Researcher: The target is a bacterial periplasmic binding protein domain-containing protein.

Target sequence: MRGWIGALASAVMIGMAVPAAAETVSVLTPYLSAVATGEMVETFKADAEKRGWTVSVVDTAGDFGALASRVEDVVNARAGAIVLVSINPAQIQDQVGKAAAAGIPVFAIDGATGPGVTLNVTSDNHALGKTMTDFLFGRLGGKGTIVRFFHSAHPGVHQREIALDEALQATPGIRQAADHYVQVPGQIDDSRNAMDAMLAANPAPGAIDAVWAAWDEPGIGALLALQAAGRTDIVIAGIDGNPQAVDLIRQCTPFIATVRQNFAEMATITAGQMAKVFAGGKPDAAELYAPGTLITRDSLGVTCP

Starting minibinder: MTYEEKEKLFNHVQYLIIKGFKASKKEIAKALGFTEEEVKSLAKEYIKKPPKSNAPVYKYLKRGKLI

Predicted structure:
């Protein structure tokens, strides 16, 4: 009924003669500074706006208390939907519950399922973690010392860490000497500083053989520290397929591998499923996946000197 | 303890950290439907980090005397 110019007041509604739905969609994340999150949000926003939805984007810059407050504001403002990007909704479960009680559907991209979550669209993050870890451990010949850069508040990173823990248990020749919980925002600088400290504490060649980076940006930060120290003997693997990381692999730096995620596909799947829900339907499932692809020097066709 | 049970503890501790809530082993056990012994066992599995890990969940479990 609303898609119709009933009063004939605006003659210009052409192409369909149906006004775009006036859905309001609130996108919220604590991690917009991360390249991957930015791509998902921008792709989602662009797709949603083509559908005629009004989209607001809120970044709380790592502040989950502010995130919870902003979700409550959105519920009180009667938004048509909430989209949580790169967080586990269980971490703000009270606010998700308030949205559900108000009849506001909650969607997640790069998040998790749970009570009050209509749909999560993500990668199989355990498989991403396993793919990268198996490559890295194979590169080490099943023997050596690693350091871990991670951020367990992110649900995908948490799943990649589970894959690493399993691999460490299965591979007694490889041990973890240190870890660092990466600060977000500021993840590249924070990781550079942490890697500097790890190098200072472990200065001998062979004391650290590899950096396991739960996503590319900490790996880039670690690489900056290695370059500043003149170290070429420590390899780095990450996850996301960040264009900067791919370029570093192509340039034959110690950054040797990443796993590309299809962030644009996650965003467009989410928007399409939301359209079904706005039309009174249901999503295809509670959770949908986009596949990942291992990127190495070999997969890029690069021969390093 | 199952993968699902470990995830329940992890997710609840993350929630407590975000809210700034301090909860005893007894309170966590009640919230999750576990015994205190199960909470201790699950927390012990998470404490297998290198010394001086800066992970918030690790610090929370250690300061809470859950191990």
């Amino acid at each position: 009924m609303r898609g119709w110019i009933g009063a004939l007041a605006s003659a210009v509604m052409i192409g369909m003669a149906v006004p775009a739905a006036a859905e309001t969609v609130s996108v919220l994340t604590p991690y917009l500074s991360a390249v991957a999150t930015g791509e998902m949000v921008e792709t989602f926003k662009a797709d949603a706006e083509k559908r005629g939805w009004t989209v607001s984007v809120v970044d709380t810059a790592g502040d989950f208390g502010a995130l919870a407050s902003r979700v409550e504001d959105v519920v009180n403002a009667r938004a048509g939907a909430i989209v949580l990007v790169s967080i586990n909704p269980a971490q703000i479960q009270d606010q998700v519950g308030k949205a559900a009680a108000a009849g506001i559907p909650v969607f997640a991209i790069d998040g998790a399922t749970g009570p009050g979550v209509t749909l999560n669209v993500t990668s199989d993050n355990h498989a991403l973690g396993k793919t990268m870890t198996d490559f890295l451990f194979g590169r080490l010949g099943g023997k050596g010392t690693i350091v871990r850069f991670f951020h367990s508040a992110h649900p995908g990173v948490h799943q990649r860490e589970i894959a690493l823990d399993e691999a460490l248990q299965a591979t007694p020749g490889i041990r973890q000497a240190a870890d660092h919980y990466v600060q977000v925002p500021g993840q590249i600088d924070d990781s550079r500083n942490a890697m500097d400290a790890m190098l200072a504490a472990n200065p001998a060649p062979g004391a650290i053989d590899a950096v396991w980076a739960a996503w590319d940006e900490p790996g880039i930060g670690a690489l900056l520290a290695l370059q500043a120290a003149g170290r070429t003997d420590i390899v780095i693997a990450g996850i996301d397929g960040n264009p900067q990381a791919v370029d570093l692999i192509r340039q034959c730096t110690p950054f040797i591998a990443t796993v590309r995620q299809n962030f644009a596909e996650m965003a467009t799947i989410t928007a399409g499923q939301m359209a079904k829900v706005f039309a009174g339907g249901k999503p295809d499932a509670a959770e949908l996946y986009a596949p990942g692809t291992l990127i190495t020097r070999d997969s890029l066709g690069v021969t390093c000197p | 303890m199952t993968y699902e049970e470990k995830e329940k503890l992890f997710n609840h501790v993350q929630y407590l950290i975000i809210k700034g809530f301090k909860a005893s082993k007894k309170e966590i056990a009640k919230a999750l439907g576990f015994t205190e012994e199960e909470v201790k066992s699950l927390a012990k599995e998470y404490i297998k980090k290198p010394p001086k890990s800066n992970a918030p969940v690790y610090k929370y479990l250690k300061r809470g005397k859950l191990i």

All structures and binding changes here come from a model's predictions for each variant, not from measurements.

The first mutant is Glu7Arg, in the binder's first helix, where the glutamate hydrogen-bonds to the target's His158. Which way does affinity shift?

Modeller: Sharply downward, by prediction. The model finds no reliable placement for the binder. Arginine is longer and reverses the charge, so it probably cannot reproduce the pairing with the histidine. The starting design remains our template, the best so far and the basis for the next swap.

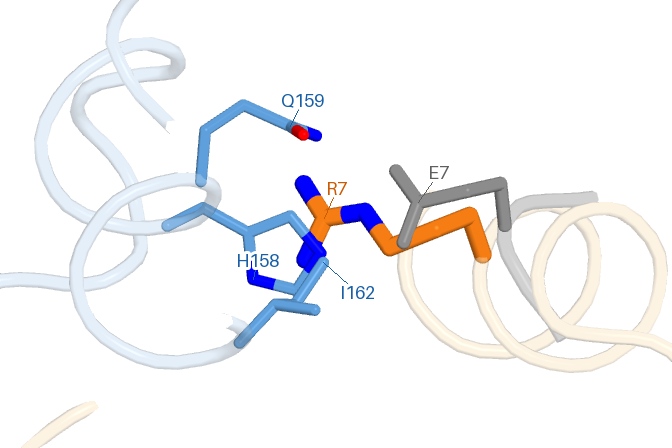
Glu7Arg overlaid on the earlier pose, with the old side chain gray, the new one orange, and target His158, Gln159 and Ile162 blue. Dashes in these pictures mark polar contacts in a single prediction; the description keeps to bonds found in a majority of the models.

Researcher: Further along that helix, Ile18 rests against the target's Phe64 and Gln91. Does the Ile18Val mutant lose affinity?

Modeller: No, it gains predicted affinity and becomes the template. Valine keeps the Phe64 contact and gives up Gln91, while the binder's Lys49 gains a salt bridge to the target's Asp165. A smaller hydrophobic side chain may let the helix settle more comfortably.

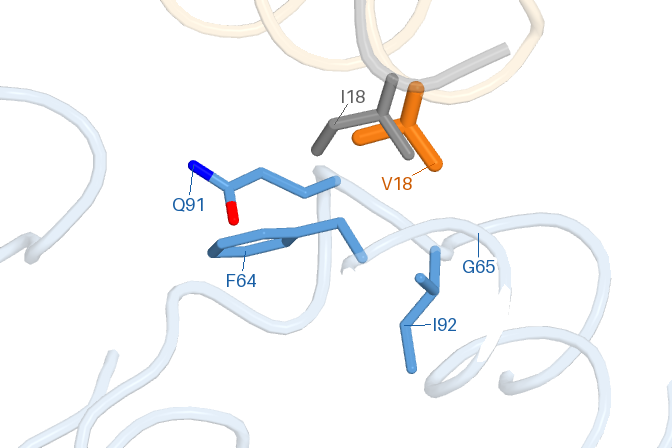
Ile18Val beside target Phe64, Gly65, Gln91 and Ile92.

Researcher: The binder's Phe21 sits in a loop, with no lasting contact with the target. Does Phe21Glu reduce binding?

Modeller: No, it increases modelled binding, and the swap joins the template. Glutamate makes no lasting contact either. Elsewhere, binder Asn11 now meets target Ala90, while binder Lys49 loses its bridge to target Asp165 and binder Pro50 eases off target Gln176. These changes don't readily explain the gain.

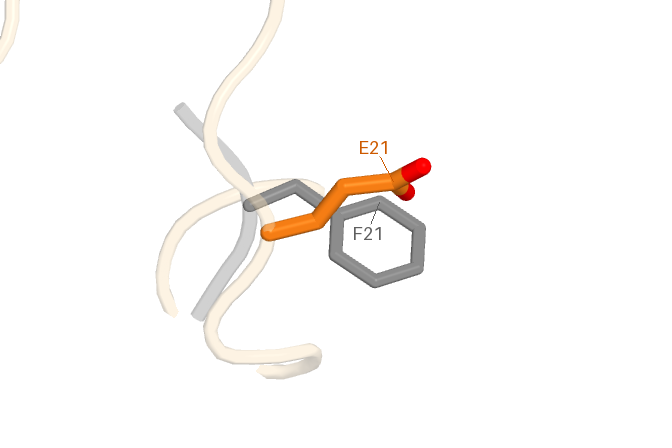
Phe21Glu, with no target residue near enough to draw.

Researcher: Pro50, in a binder loop, only grazes the target's Gln176 and Asp179. Would dropping Pro50His from the panel mean missing a better binder?

Modeller: No, it is predicted to bind about the same, so the template keeps proline. Histidine adds a hydrogen bond to Asp179, but that may only repay the cost of taking polar groups out of water.

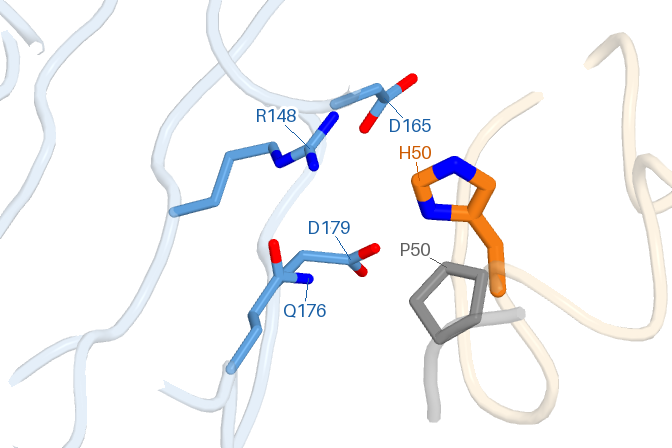
Pro50His with target Arg148, Asp165, Gln176 and Asp179.

Researcher: In the binder's first helix, Phe10 lies against the target's Ser152 and His158. Phe10Lys: keep or toss?

Modeller: Toss; predicted binding worsens greatly. No dependable arrangement of the complex emerges. A flexible, charged chain is probably a poor substitute for a flat ring against that surface.

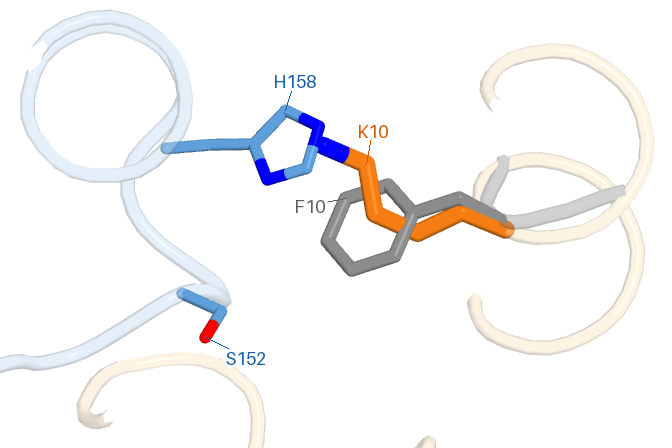
Phe10Lys superimposed on the earlier pose, near target Ser152 and His158.

Researcher: Tyr3, near the start of that helix, hydrogen-bonds to the target's Gln159 and leans on its Ile162. Does Tyr3Leu strengthen or weaken the complex?

Modeller: Neither, in the prediction, and the template stays. Leucine retains the Ile162 contact without the hydrogen bond, and binder Asn11 loses touch with target Ala90. The tyrosine's hydroxyl appears dispensable.

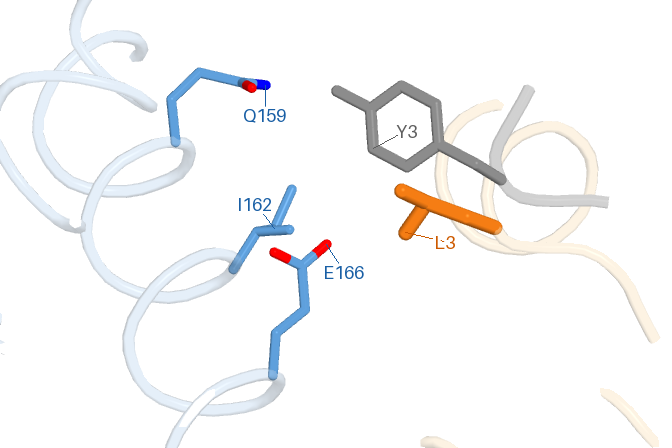
Tyr3Leu alongside target Gln159, Ile162 and Glu166.

Researcher: The binder's loop residue Asn54 nestles against the target's Tyr181 and hydrogen-bonds to its backbone. In which direction does Asn54Phe move affinity?

Modeller: Downward; predicted affinity drops steeply. The binder shifts, and phenylalanine lands on the target's His158 and Ile162. Binder Lys52 picks up target Arg148 and Asp179, and binder Ser53 makes a backbone hydrogen bond with His158, but the binder's Ala55 and Pro56 both leave Tyr181, with Ala55 also leaving target Phe150. The asparagine's amide probably holds this loop in register, which a ring without hydrogen-bonding groups cannot do.

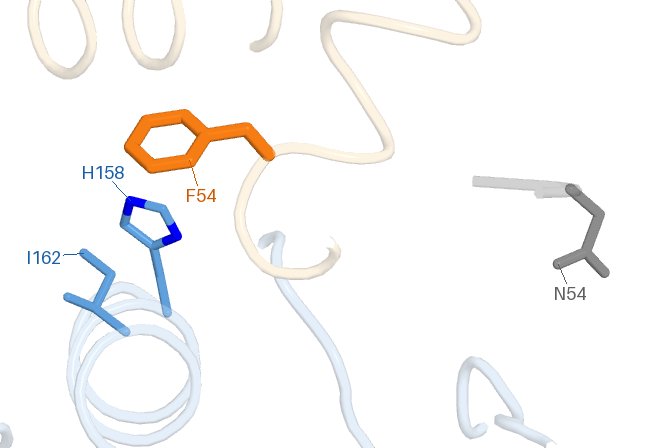
Asn54Phe near target His158 and Ile162, with the old binder overlaid on the new pose.

Researcher: Tyr15, in the binder's first helix, covers the target's Gln91, Gln93 and Asp94, and hydrogen-bonds to that aspartate. Does Tyr15Asn cost affinity?

Modeller: Yes, a large loss is predicted, and the binder's placement becomes uncertain. Asparagine can form hydrogen bonds, but it likely lacks both the reach to meet Asp94 and the breadth to cover the glutamines.

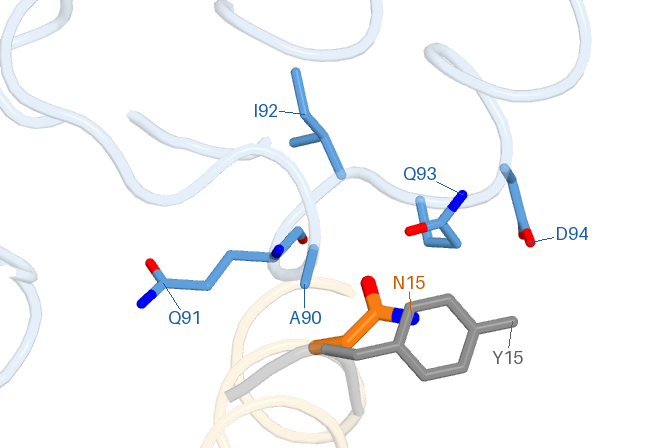
Tyr15Asn with target Ala90, Gln91, Ile92, Gln93 and Asp94.

Researcher: In the template, the binder's loop residue Ser53 just brushes the target's Phe150 and Asp179. Does Ser53Asn reduce binding?

Modeller: Yes, it reduces computed binding severely, leaving no trustworthy pose. Such light contacts don't explain so large an effect. Perhaps the loop needs a small residue here to keep its shape.

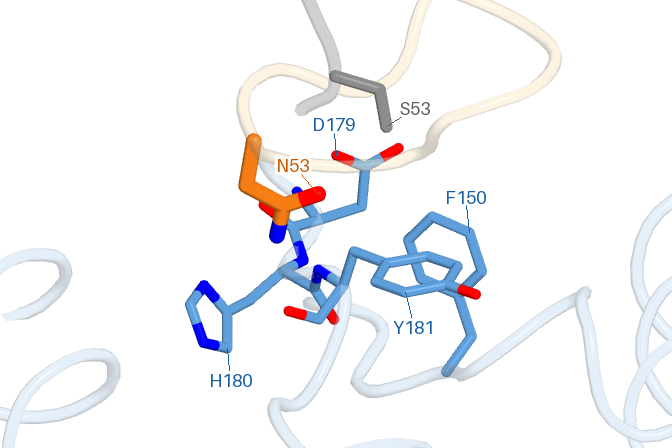
Ser53Asn placed on the earlier pose, by target Phe150, Asp179, His180 and Tyr181.

Researcher: The next mutant combines Tyr3Met, Phe10Ala and Asn11His in the first helix. On the target, the tyrosine contacts Gln159 and Ile162, the phenylalanine meets Ser152 and His158, and the asparagine hydrogen-bonds to Asn88 and touches Ala90. If I skip it, do I miss a better binder?

Modeller: No, skip it; expected binding declines sharply, and the model cannot settle on a complex. Alanine removes the ring at position 10 and histidine may disturb the bond to Asn88, but the three swaps' effects cannot be separated.

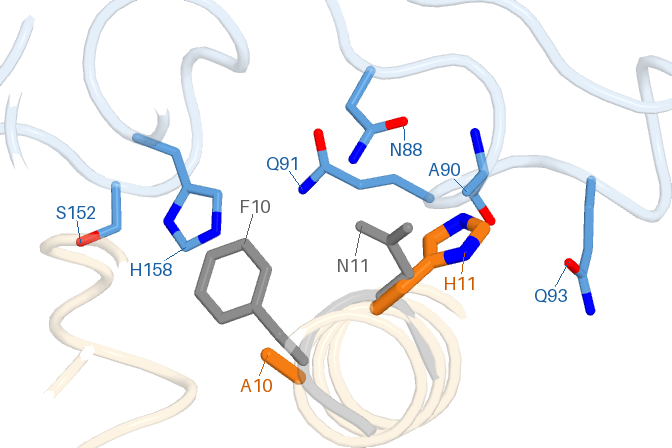
Asn11His and Phe10Ala overlaid on the earlier pose, with target residues including Asn88, Ala90, Ser152 and His158.

Researcher: Back to binder Ser53 and its glancing contact with target Phe150 and Asp179. Is Ser53Leu one to keep or toss?

Modeller: Toss; modelled binding is far worse, again without a reliable placement. Both a polar and a hydrophobic replacement fare badly, suggesting that size or loop geometry matters more here than polarity.

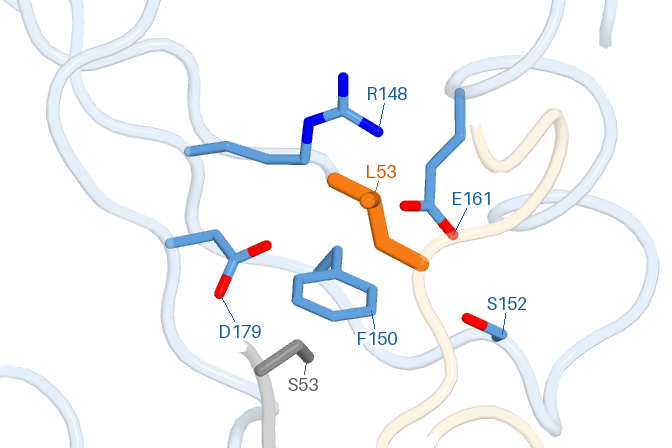
Ser53Leu set on the earlier pose, among target Arg148, Phe150, Ser152, Glu161 and Asp179.

Researcher: Ile47, in the binder's third helix, has no persistent partner on the target. Does Ile47Leu make the complex stronger or weaker?

Modeller: Neither; predicted binding is about the same, and the template is unchanged. Leucine finds no partner either, so this conservative swap probably leaves the interface undisturbed.

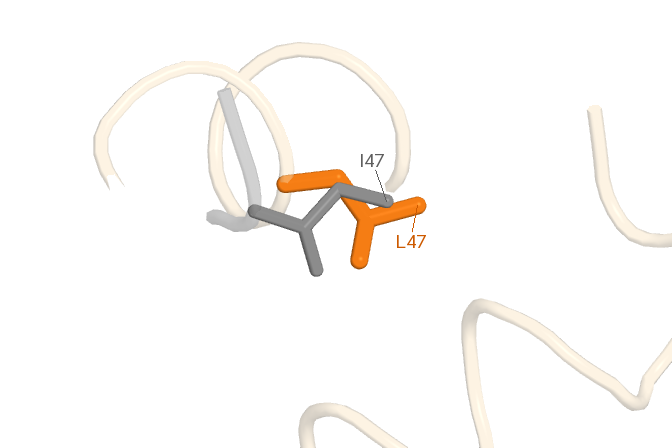
Ile47Leu, with no target residue close enough to show.

Researcher: Now take Tyr3Ile, Pro50His and Ala55Glu together. Binder Tyr3 contacts target Gln159 and Ile162, Pro50 skims target Gln176 and Asp179, and the loop's Ala55 sits against target Phe150 and Tyr181. Which way does affinity go?

Modeller: Upward; predicted affinity rises, and all three swaps enter the template. Ile3 has no steady contact. His50 lies against target Phe150 and hydrogen-bonds to Asp179. Glu55 keeps alanine's partners and also reaches target Ser152, forming a hydrogen bond. Binder Gln14 gains a hydrogen bond to target Gln91 and binder Lys49 regains its bridge to target Asp165, though binder Asn11 leaves target Ala90. Pro50His alone is neutral, so the gain presumably involves the other swaps or the combination.

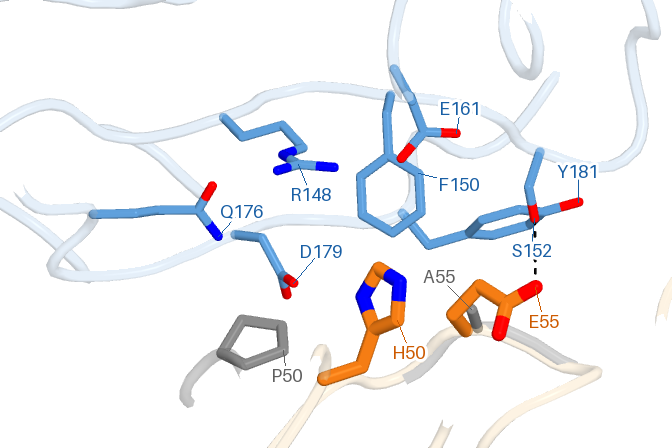
Ala55Glu and Pro50His with target residues including Phe150, Ser152, Asp179 and Tyr181.

Researcher: That new Glu55 touches target Phe150, Ser152 and Tyr181, with a hydrogen bond to the serine. Does the Glu55Ser mutant lose affinity?

Modeller: Yes, predicted affinity falls, so glutamate stays. The shorter side chain keeps Phe150 and Tyr181 but loses Ser152. Binder Gln14 also loses its hydrogen bond to target Gln91, and binder Lys49 sits less snugly on target Asp165. This suggests that glutamate's reach, and perhaps its charge, contributes here.

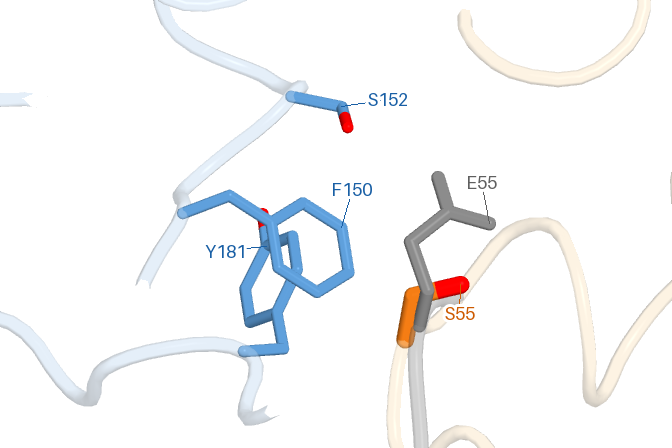
Glu55Ser facing target Phe150, Ser152 and Tyr181.

Researcher: Consider Glu7Gln, Phe10Trp and Gln14Asp, all in the first helix. Glu7 hydrogen-bonds to target His158, Phe10 rests on target Ser152 and His158, and Gln14 hydrogen-bonds to target Gln91 and the backbone of Ser152. Does the trio reduce binding?

Modeller: Yes, by a wide margin in the prediction. Yet Gln7 still bonds to His158, Trp10 keeps both partners and adds target Ala153, and Asp14 still bonds to Gln91. Position 14 loses its bond to the Ser152 backbone, and position 7 its close packing with His158. Aspartate's shortness, tryptophan's bulk or the lost charge at position 7 could each be responsible.

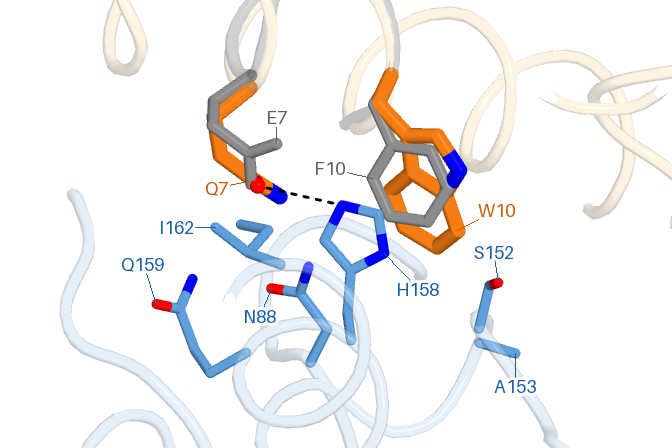
Phe10Trp and Glu7Gln with target residues including Ser152, Ala153, His158 and Gln159.

Researcher: Phe10Gln alone replaces the binder's ring beside target Ser152 and His158. Would leaving it out mean overlooking a better binder?

Modeller: No, leave it out; computed binding declines greatly. Glutamine touches and hydrogen-bonds to His158, and binder Glu7 gains a hydrogen bond to target Gln159, but position 10 no longer meets Ser152. Extra polar bonds apparently don't make up for the phenyl ring's fit.

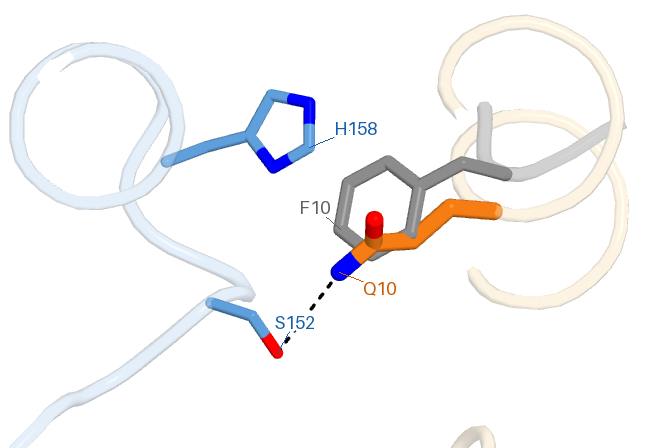
Phe10Gln next to target Ser152 and His158.

Researcher: In the binder's loop, His50 engages target Phe150 and Asp179, Ser53 lightly touches the same pair, and Asn54 bonds to the backbone of target Tyr181. His50Arg, Ser53Tyr and Asn54Trp together: keep or toss?

Modeller: Toss; predicted binding is much worse, with no credible docked arrangement. Three larger side chains may crowd the loop. That fits the single swaps at positions 53 and 54, though none of these three can be blamed individually.

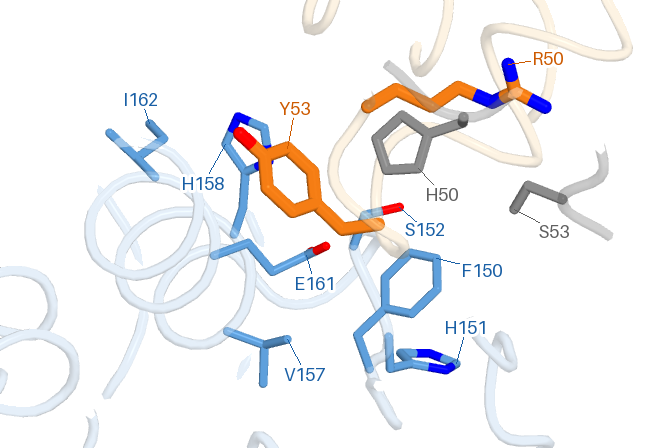
Ser53Tyr and His50Arg overlaid on the earlier pose, with target residues including Phe150, Ser152, His158 and Glu161.

Researcher: Which design comes out best overall?

Modeller: The template carrying Tyr3Ile, Ile18Val, Phe21Glu, Pro50His and Ala55Glu. It is predicted to bind far better than the start, and its interface is modelled with confidence.

Its sequence: MTIEEKEKLFNHVQYLIVKGEKASKKEIAKALGFTEEEVKSLAKEYIKKHPKSNEPVYKYLKRGKLI

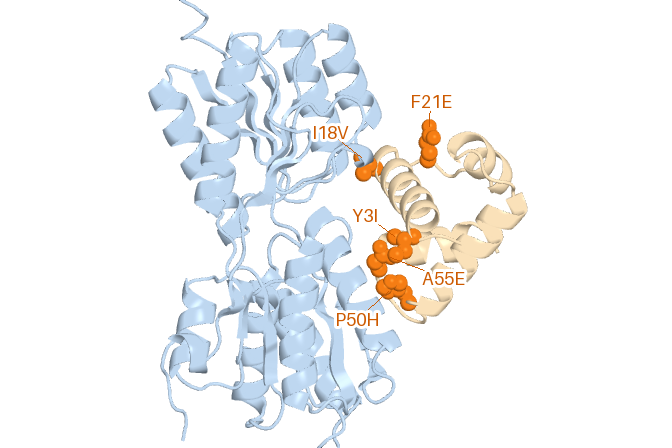
The whole final complex, with the target pale blue, the binder pale orange, and side chains that differ from the start as orange spheres.

Researcher: So what does this target want from a binder?

Modeller: The predictions favor two gripping surfaces. One is the binder's first helix, with phenylalanine at position 10 against target Ser152 and His158, glutamate at 7 bonding to that histidine, and tyrosine at 15 spanning target Gln91, Gln93 and Asp94. At 18, valine suits target Phe64 better than isoleucine does. The binder's Asn11, Gln14 and Lys19 add polar links to target Asn88, Gln91 and Asp94 respectively, though no single swap tests them.

The other is the loop after the third helix. There the predictions favor a small serine at 53, asparagine at 54 for the backbone of target Tyr181, and glutamate at 55 to reach target Ser152. Around them, the binder's Lys49, His50 and Pro56 meet target Asp165, Asp179 and Tyr181 respectively. Binder positions 3 and 47 tolerate leucine, and 21 does better as glutamate despite making no steady contact.

The predictions argue against a positive charge at 7, polar replacements for the rings at 10 and 15, and added bulk at 53 or 54. They also suggest that a new hydrogen bond is worth little if it costs a well-fitted aromatic contact.